Changing an antibody against a fungal cyanovirin-N domain

The target was a cyanovirin-N domain-containing protein from Trichoderma.

Target sequence: MAFSQTAQDFRLDGSLLVATVATEAGDWVESVLDINEYIGNNDGFFEFGGSGIFDSVDVESWRLEGPLLITSLYRLDGSLAEEQVINLDDYIGNQDGVLVFNY

Starting antibody Fv, numbered sequentially along each chain: VH: QVQLVQSGAELKKPGSSVKVSCKASGYTRRNLPFNWVKQAPGQGLEWIGRIEHYSGEAHYNQDFKDKATLTVDKSTNTAYMELSSLRSEDTAVYYCARKFNDQIVDWGQGTLVTVSS VL: DIQMTQSPSTLSASVGDRVTITCKASENIKNELSWYQQKPGKAPKLLIYGASNLLTGVPSRFSGSGSGTDFTLTISSLQPDDFATYYCGQYKPPPRTFGQGTKVEVK

A model of the two together, with the target as the first chain:
Amino acid sequence: MAFSQTAQDFRLDGSLLVATVATEAGDWVESVLDINEYIGNNDGFFEFGGSGIFDSVDVESWRLEGPLLITSLYRLDGSLAEEQVINLDDYIGNQDGVLVFNY
Amino acid sequence: QVQLVQSGAELKKPGSSVKVSCKASGYTRRNLPFNWVKQAPGQGLEWIGRIEHYSGEAHYNQDFKDKATLTVDKSTNTAYMELSSLRSEDTAVYYCARKFNDQIVDWGQGTLVTVSS
Amino acid sequence: DIQMTQSPSTLSASVGDRVTITCKASENIKNELSWYQQKPGKAPKLLIYGASNLLTGVPSRFSGSGSGTDFTLTISSLQPDDFATYYCGQYKPPPRTFGQGTKVEVK
Repeated sequence: MAFSQTAQDFRLDGSLLVATVATEAGDWVESVLDINEYIGNNDGFFEFGGSGIFDSVDVESWRLEGPLLITSLYRLDGSLAEEQVINLDDYIGNQDGVLVFNY
Repeated sequence: QVQLVQSGAELKKPGSSVKVSCKASGYTRRNLPFNWVKQAPGQGLEWIGRIEHYSGEAHYNQDFKDKATLTVDKSTNTAYMELSSLRSEDTAVYYCARKFNDQIVDWGQGTLVTVSS
Repeated sequence: DIQMTQSPSTLSASVGDRVTITCKASENIKNELSWYQQKPGKAPKLLIYGASNLLTGVPSRFSGSGSGTDFTLTISSLQPDDFATYYCGQYKPPPRTFGQGTKVEVK
């Protein structure tokens, strides 16, 4: 898993996790993983196995701190929940230069 | 509660264009993906496209890519849909709608666009 | 594009009746289907998302079931407020597509 162990310059671009990652051959390539495909919003909490989380993030709070994904999420009723944190190293790995989400 | 408020009804001549606005109210939201849906008189619902508030990136139903142009103004939290080269077939109520977890969850009140000679 | 076919197109019912509306997708859409209610002159309202999840504030007499290609909206005991047109809609893959609607009207 632990994608950050073999990644550089990883950042968020909207819902996209973008990183330069090592291949098995030792080359460094850009890889992009769309977090929207794997995570949703369970009324203010991260929903693994869901989708569409970026529809309801507070964009100014949506950030990485190392491998930690941090955000406040809007509830369905429009109220803003407190900031939530997950460690993407628990869910994302590097398979031969490709970021892979495993839940 | 999130409310989507659309601009008022429009009466247009064939060949002209129209720009419909949709503003989120009740509180400020920085990423409000706006969907647009057409409902012709007495007909069902037809998805036009969506625009991501954050990036300004628009995604279109192929059937509308040459008819509709979607934009957002981030500073006013307002989405716009422009319909070009209007024809009588474009007469419809047009809705904006909020997406949440990939679902359309809230709808604006609708904007009637009437195209008549 | 995924075609969504609703049946019946019109349904006459009385208050208290159990009403069943079906929606069929032209391909497997898993559970990625929503149900909407629309009254004349009004915007549609979301009732059910993910095939079976009732939106907060929607009366519990509404329920949804199904997966894959065959889906059902049920109103367990029809109320006066429930006379409306109902649409199913799918969202994967793009473009989003809707059923043609089912009008539930007074018998």

Every structure and binding outcome described here came from computation, and none was measured in an experiment.

The first candidate, heavy L32A/light K92E, was compared with the starting antibody, our initial reference. Heavy Leu32 had no steady target contact, and light Lys92 only grazed the target's Ser51. Predicted affinity fell sharply, and no reliable binding pose emerged. Such sparse contacts did not explain the loss, although the leucine may have supported its loop from within.

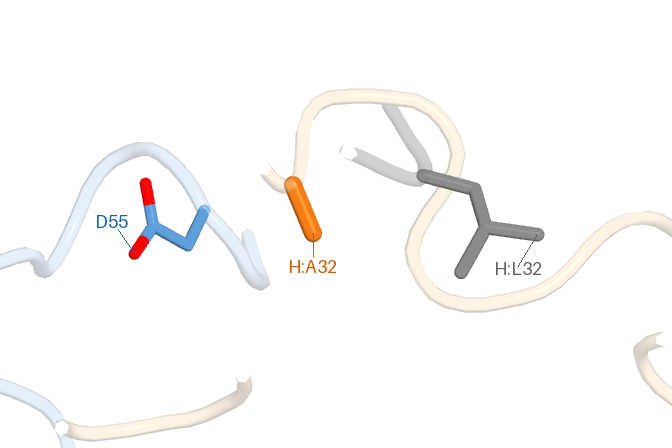
Heavy L32A near the target's Asp55, with the old side chain gray, the new one orange and target residues blue. Dashes in these pictures mark polar contacts in a single prediction; the description keeps to bonds found in a majority of the models.

Next came heavy K99R/light E32Y. Heavy Lys99, in CDR-H3, lay against the target's Asp55 and formed a salt bridge with it, while light Glu32 made no lasting contact. Predicted affinity held about level, so the reference stayed. Arginine kept both interactions, and the tyrosine remained clear of the target. Either positive side chain apparently suited this aspartate.

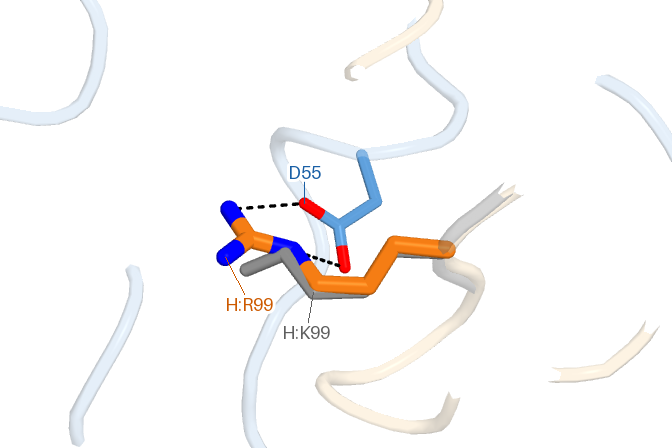
Heavy K99R beside the target's Asp55.

Heavy R30Y/P33R altered two CDR-H1 residues. Arg30 had formed a salt bridge with the target's Glu60, and Pro33 had rested on its Asp55. This time predicted affinity fell. The new tyrosine leaned on the target's Tyr74, and the new arginine paired with Asp55, but the Glu60 bridge was gone. Heavy Tyr54 and Asp102 also lost their packing on the target's Phe54 and Ser51, respectively. One new salt bridge seemingly could not repay those losses.

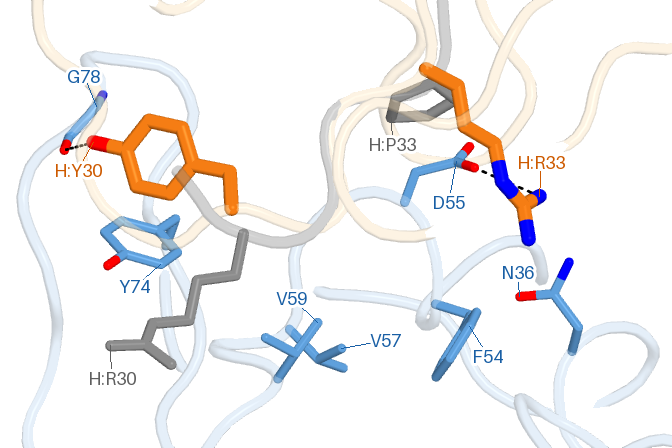
Heavy R30Y/P33R among target residues including Phe54, Asp55 and Tyr74.

In heavy R98M/F100V, both changes lay in CDR-H3. Arg98 had hydrogen-bonded to the backbone of the target's Leu76, and Phe100 had nestled against its Asn41, Ser56, Arg75 and Leu76. A steep fall in predicted affinity followed, with no dependable pose. Methionine cannot donate that hydrogen bond, and valine covers much less surface than a ring, so either could have been responsible.

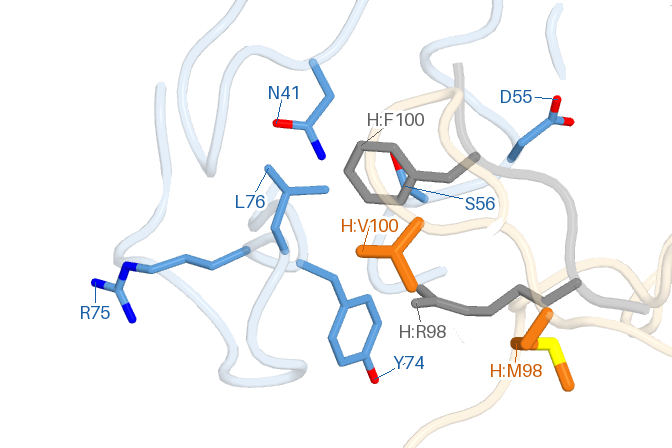
Heavy R98M/F100V with the target's Asn41, Ser56, Arg75 and Leu76.

Heavy Y27H/D102E replaced Tyr27, which lay across the target's Tyr74 and Gly78, and Asp102, which hydrogen-bonded to the target's Ser51 and, through its own backbone, to Asp55. Predicted affinity fell a long way, and the complex could not be modelled with confidence. Histidine offers a smaller, more polar ring, while glutamate's extra carbon might have overshot the serine.

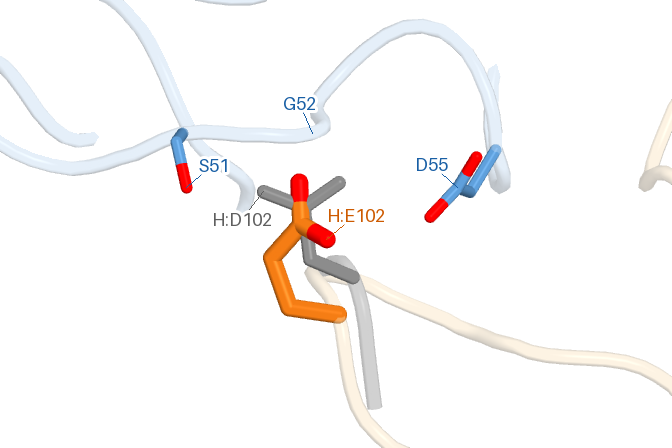
Heavy D102E laid onto the reference pose, near the target's Ser51, Gly52 and Asp55.

We then turned to heavy Y54L/N101H. Tyr54, in CDR-H2, had touched the target's Gly14 and Phe54. Asn101 had hydrogen-bonded to the backbone of the target's Asn41 and used its own backbone to reach Asp55. The pair brought a large fall in predicted affinity and left the pose uncertain. Losing aromatic packing could have mattered, as could fitting a ring where a compact amide had been.

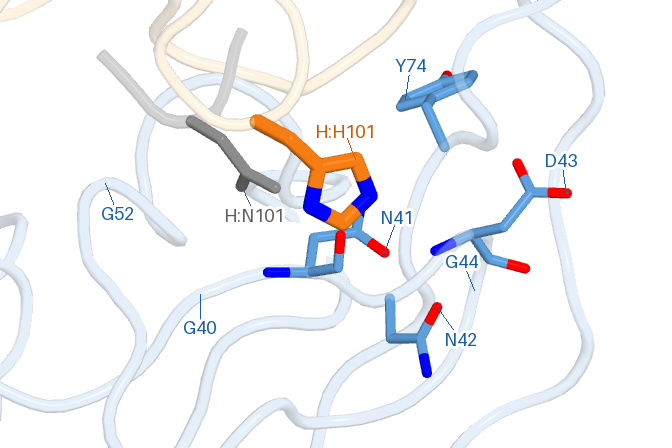
Heavy N101H placed on the reference pose, near the target's Gly40, Asn41 and Gly52.

Heavy N31K/F100P exchanged the well-packed Phe100 along with Asn31, which touched the target's Phe54 and Val59 and hydrogen-bonded to the Phe54 backbone. Predicted affinity fell heavily, without a credible pose. Lysine may have been too long for the asparagine's place, and proline both removes the aromatic ring and constrains the loop.

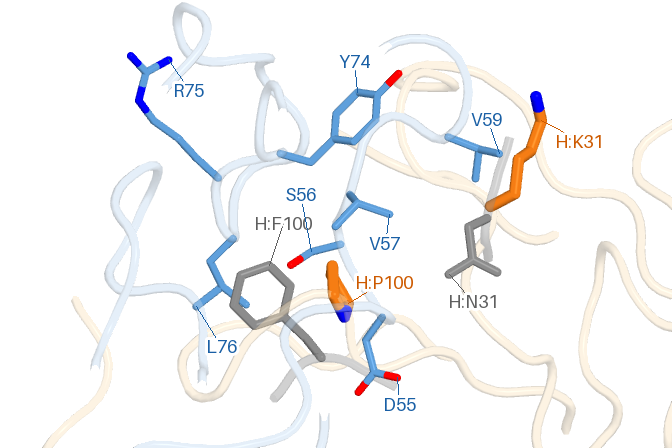
Heavy N31K/F100P superimposed on the reference pose, with target residues including Val59, Arg75 and Leu76.

Heavy R29S/F100R combined another replacement of Phe100 with one of Arg29, which lay on the target's Tyr74 and hydrogen-bonded to its Asp55 backbone. Here predicted affinity fell far below the reference, and no trustworthy pose was found. Arginine at heavy 100 would have brought positive charge close to the target's Arg75, a plausible cost, but this pair could not separate the two changes.

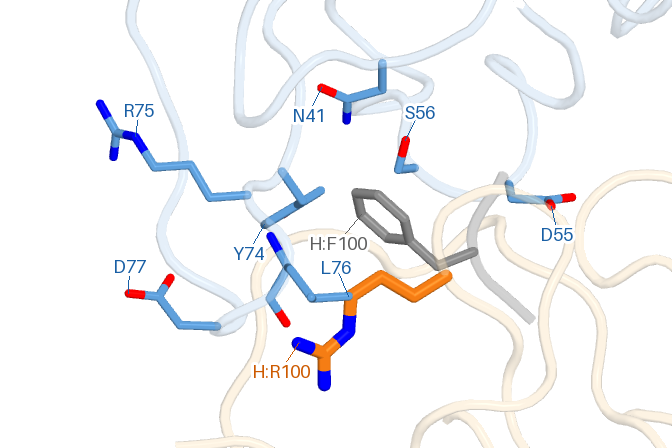
Heavy F100R laid onto the reference pose, near the target's Ser56, Arg75 and Leu76.

Heavy R29Y/R98W put aromatic rings in place of two arginines, which had hydrogen-bonded to the target backbone at Asp55 and Leu76, respectively. The result was a severe fall in predicted affinity, with the pose unresolved. Rigid, bulky rings may have fitted poorly where flexible side chains had reached the backbone.

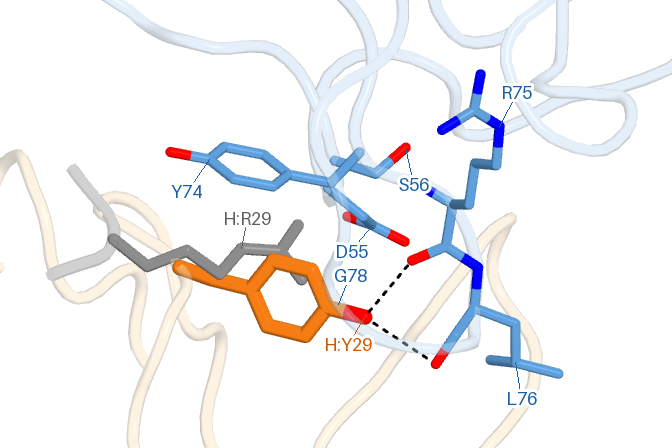
Heavy R29Y with the target's Asp55, Tyr74 and Leu76.

The following candidate was heavy R29E/light E32Y. It reversed the charge of heavy Arg29, the partner of the target's Tyr74 and Asp55, and again replaced light Glu32, which had no steady contact. Predicted affinity rose, and this became the reference, carrying both changes forward. Heavy Glu29 still lay on Tyr74 but lacked the Asp55 bond, and light Tyr32 made no regular contact. Heavy Arg98 gained a hydrogen bond to the target's Arg75 backbone, while heavy Asn31 lost its packing on the target's Phe54. Arginine was evidently dispensable at heavy 29, and a small resettling of the loops may have helped, though neither change was tested alone.

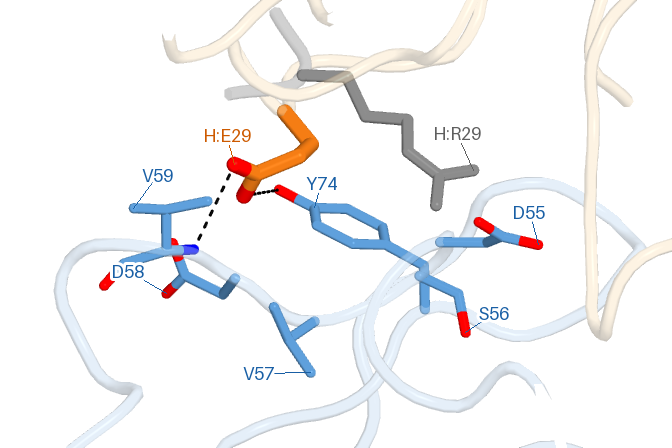
Heavy R29E near the target's Asp55, Asp58 and Tyr74.

On that background came heavy E29S/light Y91R. Heavy Glu29 had rested on the target's Tyr74, and light Tyr91, in CDR-L3, had no persistent contact. Predicted affinity rose again, and both changes entered the reference. Serine kept the Tyr74 contact, and light Arg91 hydrogen-bonded to the target's Ser51. Heavy Asp102 gained a bond to the target's Gly52 backbone, while heavy Arg98 gave up its bond to Arg75. The richer polar network around Ser51 may explain the gain, as may removing a negative charge near the target's Asp58. Serine's success here also suggested that F100R had been the main trouble in heavy R29S/F100R.

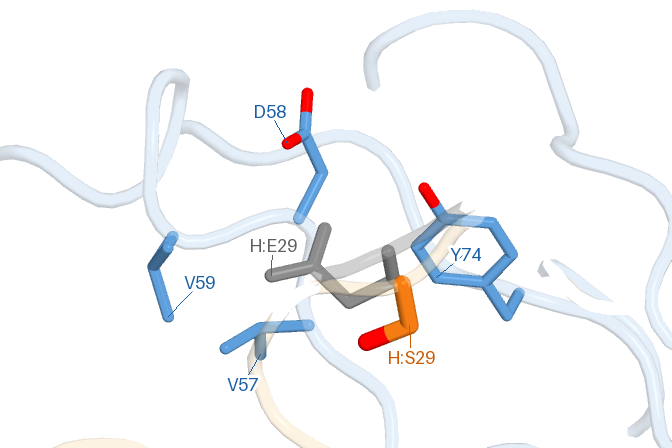
Heavy E29S near the target's Asp58, Val59 and Tyr74.

Heavy E57Y/D102N changed Glu57, which had no steady target contact, and Asp102, which now bonded to the target's Ser51, Gly52 and Asp55 despite sharing the last one's negative charge. Predicted affinity fell, and the reference stood. The tyrosine found no partner. Asparagine kept the Ser51 and Asp55 hydrogen bonds but lost the Gly52 bond and the packing on Ser51, and light Lys92 lost a salt bridge it had acquired with the target's Glu37. Relieving the repulsion apparently did not compensate.

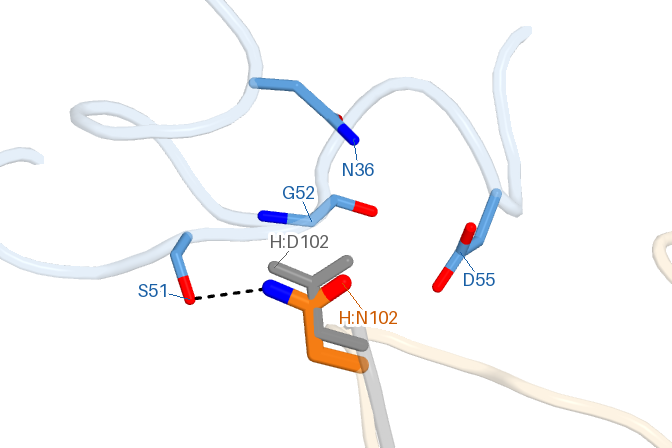
Heavy D102N with the target's Ser51, Gly52 and Asp55.

With heavy Y27N/R98Q, amides replaced Tyr27, which covered the target's Tyr74 and Gly78, and Arg98, which both touched and hydrogen-bonded to its Leu76. Predicted affinity fell drastically, leaving no convincing pose. Asparagine lacks the ring's broad face and glutamine lacks arginine's reach, so both probably held this target loop less well.

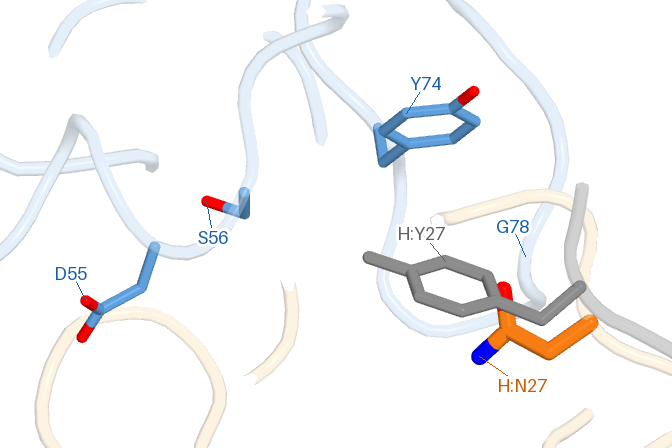
Heavy Y27N near the target's Tyr74 and Gly78.

Heavy K99R/Q103H revisited Lys99, the salt-bridge partner of the target's Asp55, together with Gln103, which made no stable contact. There was a large fall in predicted affinity. Yet arginine kept the bridge, histidine stayed off the target, and the only loss was a backbone hydrogen bond between heavy Gln1 and the target's Asp77. These contacts hardly accounted for the fall. Because K99R had been tolerated earlier, suspicion rested on Q103H, although the background had also changed.

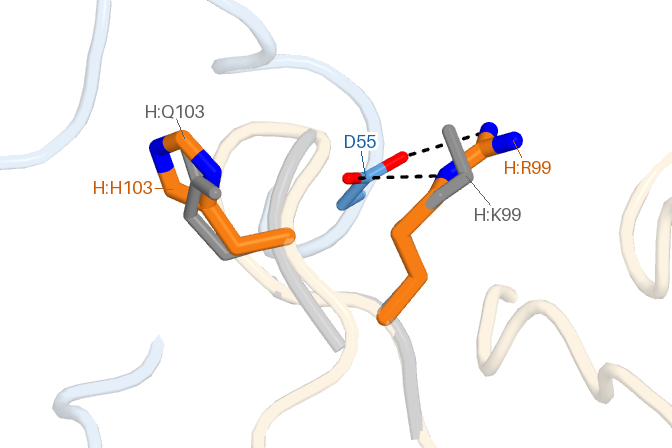
Heavy K99R/Q103H with the target's Asp55.

Heavy E52D/D102N shortened Glu52, which had no regular target contact, and replaced Asp102, the partner of the target's Ser51, Gly52 and Asp55. Against the reference, predicted affinity fell. Heavy Asp52 made no contact either. As before, the asparagine kept two hydrogen bonds but lost the Gly52 bond and Ser51 packing, and light Lys92 parted from the target's Glu37. The same pattern with two different companion changes pointed to D102N, perhaps because a carboxylate accepts hydrogen bonds better than an amide.

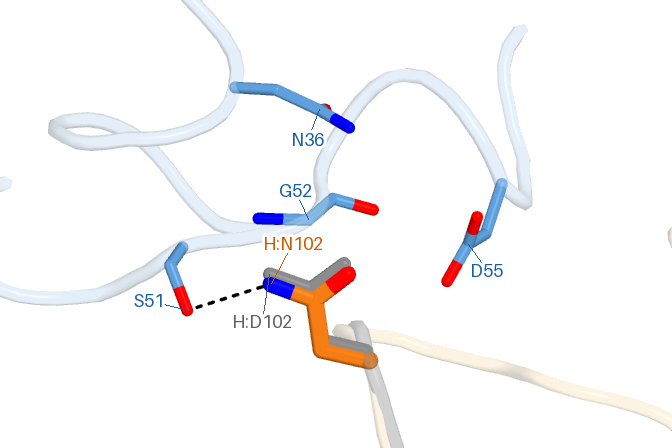
Heavy D102N beside the target's Asn36, Ser51 and Gly52.

Heavy T28I/N101D replaced Thr28, which hydrogen-bonded to the target's Tyr74, and Asn101, which bonded to its Asn41 and Asp55. Predicted affinity fell steeply, and no pose could be assigned with confidence. Isoleucine has no hydroxyl, while aspartate cannot donate asparagine's side-chain hydrogen bond and would add negative charge near the target's Glu47. Either might have been costly.

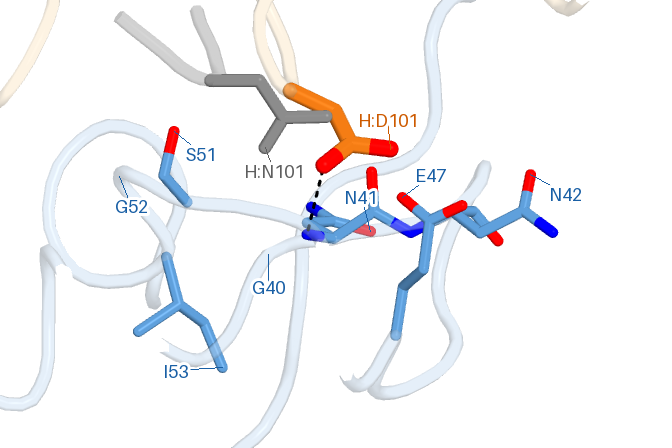
Heavy N101D near the target's Asn41, Glu47 and Gly52.

The best design overall was the reference established by heavy E29S/light Y91R. It differed from the start by heavy R29S/light E32Y/light Y91R, and had a confidently modelled interface and much higher predicted affinity.

Final sequences: VH: QVQLVQSGAELKKPGSSVKVSCKASGYTSRNLPFNWVKQAPGQGLEWIGRIEHYSGEAHYNQDFKDKATLTVDKSTNTAYMELSSLRSEDTAVYYCARKFNDQIVDWGQGTLVTVSS VL: DIQMTQSPSTLSASVGDRVTITCKASENIKNYLSWYQQKPGKAPKLLIYGASNLLTGVPSRFSGSGSGTDFTLTISSLQPDDFATYYCGQRKPPPRTFGQGTKVEVK

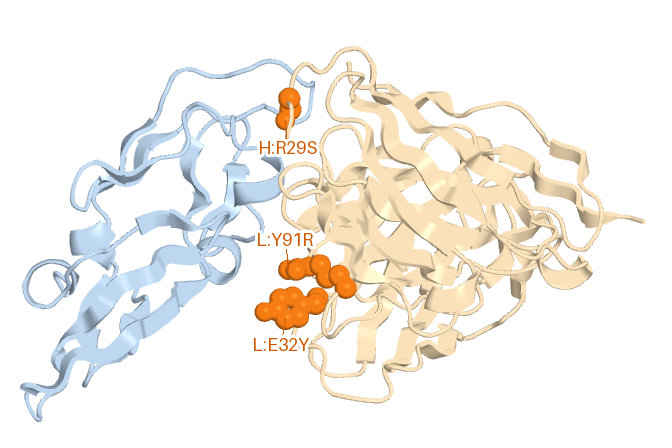
The whole final complex, with the target pale blue, the antibody pale orange and side chains that differ from the start as orange spheres.

For this target, the predictions favored an interface carried mainly by heavy CDR-H3 and CDR-H1. In CDR-H3, that meant arginine at 98 for the target's Leu76 backbone, a positive residue, preferably lysine, at 99 for its Asp55, and phenylalanine at 100 against its Arg75 and Leu76. It also meant asparagine at 101 for the target's Asn41, and aspartate at 102 for its Ser51 and Gly52.

Elsewhere in the heavy chain, they favored Tyr27, Thr28 and a small Ser29 around the target's Tyr74, Arg30 opposite its Glu60, and Asn31 and Tyr54 against its Phe54 and Val59. In the light chain, they favored Arg91 reaching the target's Ser51 and Lys92 pairing with its Glu37.

The predictions argued against removing the aromatic rings at heavy 27, 54 and 100, replacing heavy Arg98, altering the polar side chains at heavy 101 and 102, or assuming that a residue without target contacts was free to change. Since every candidate carried two changes, these preferences remain inferences about the individual positions.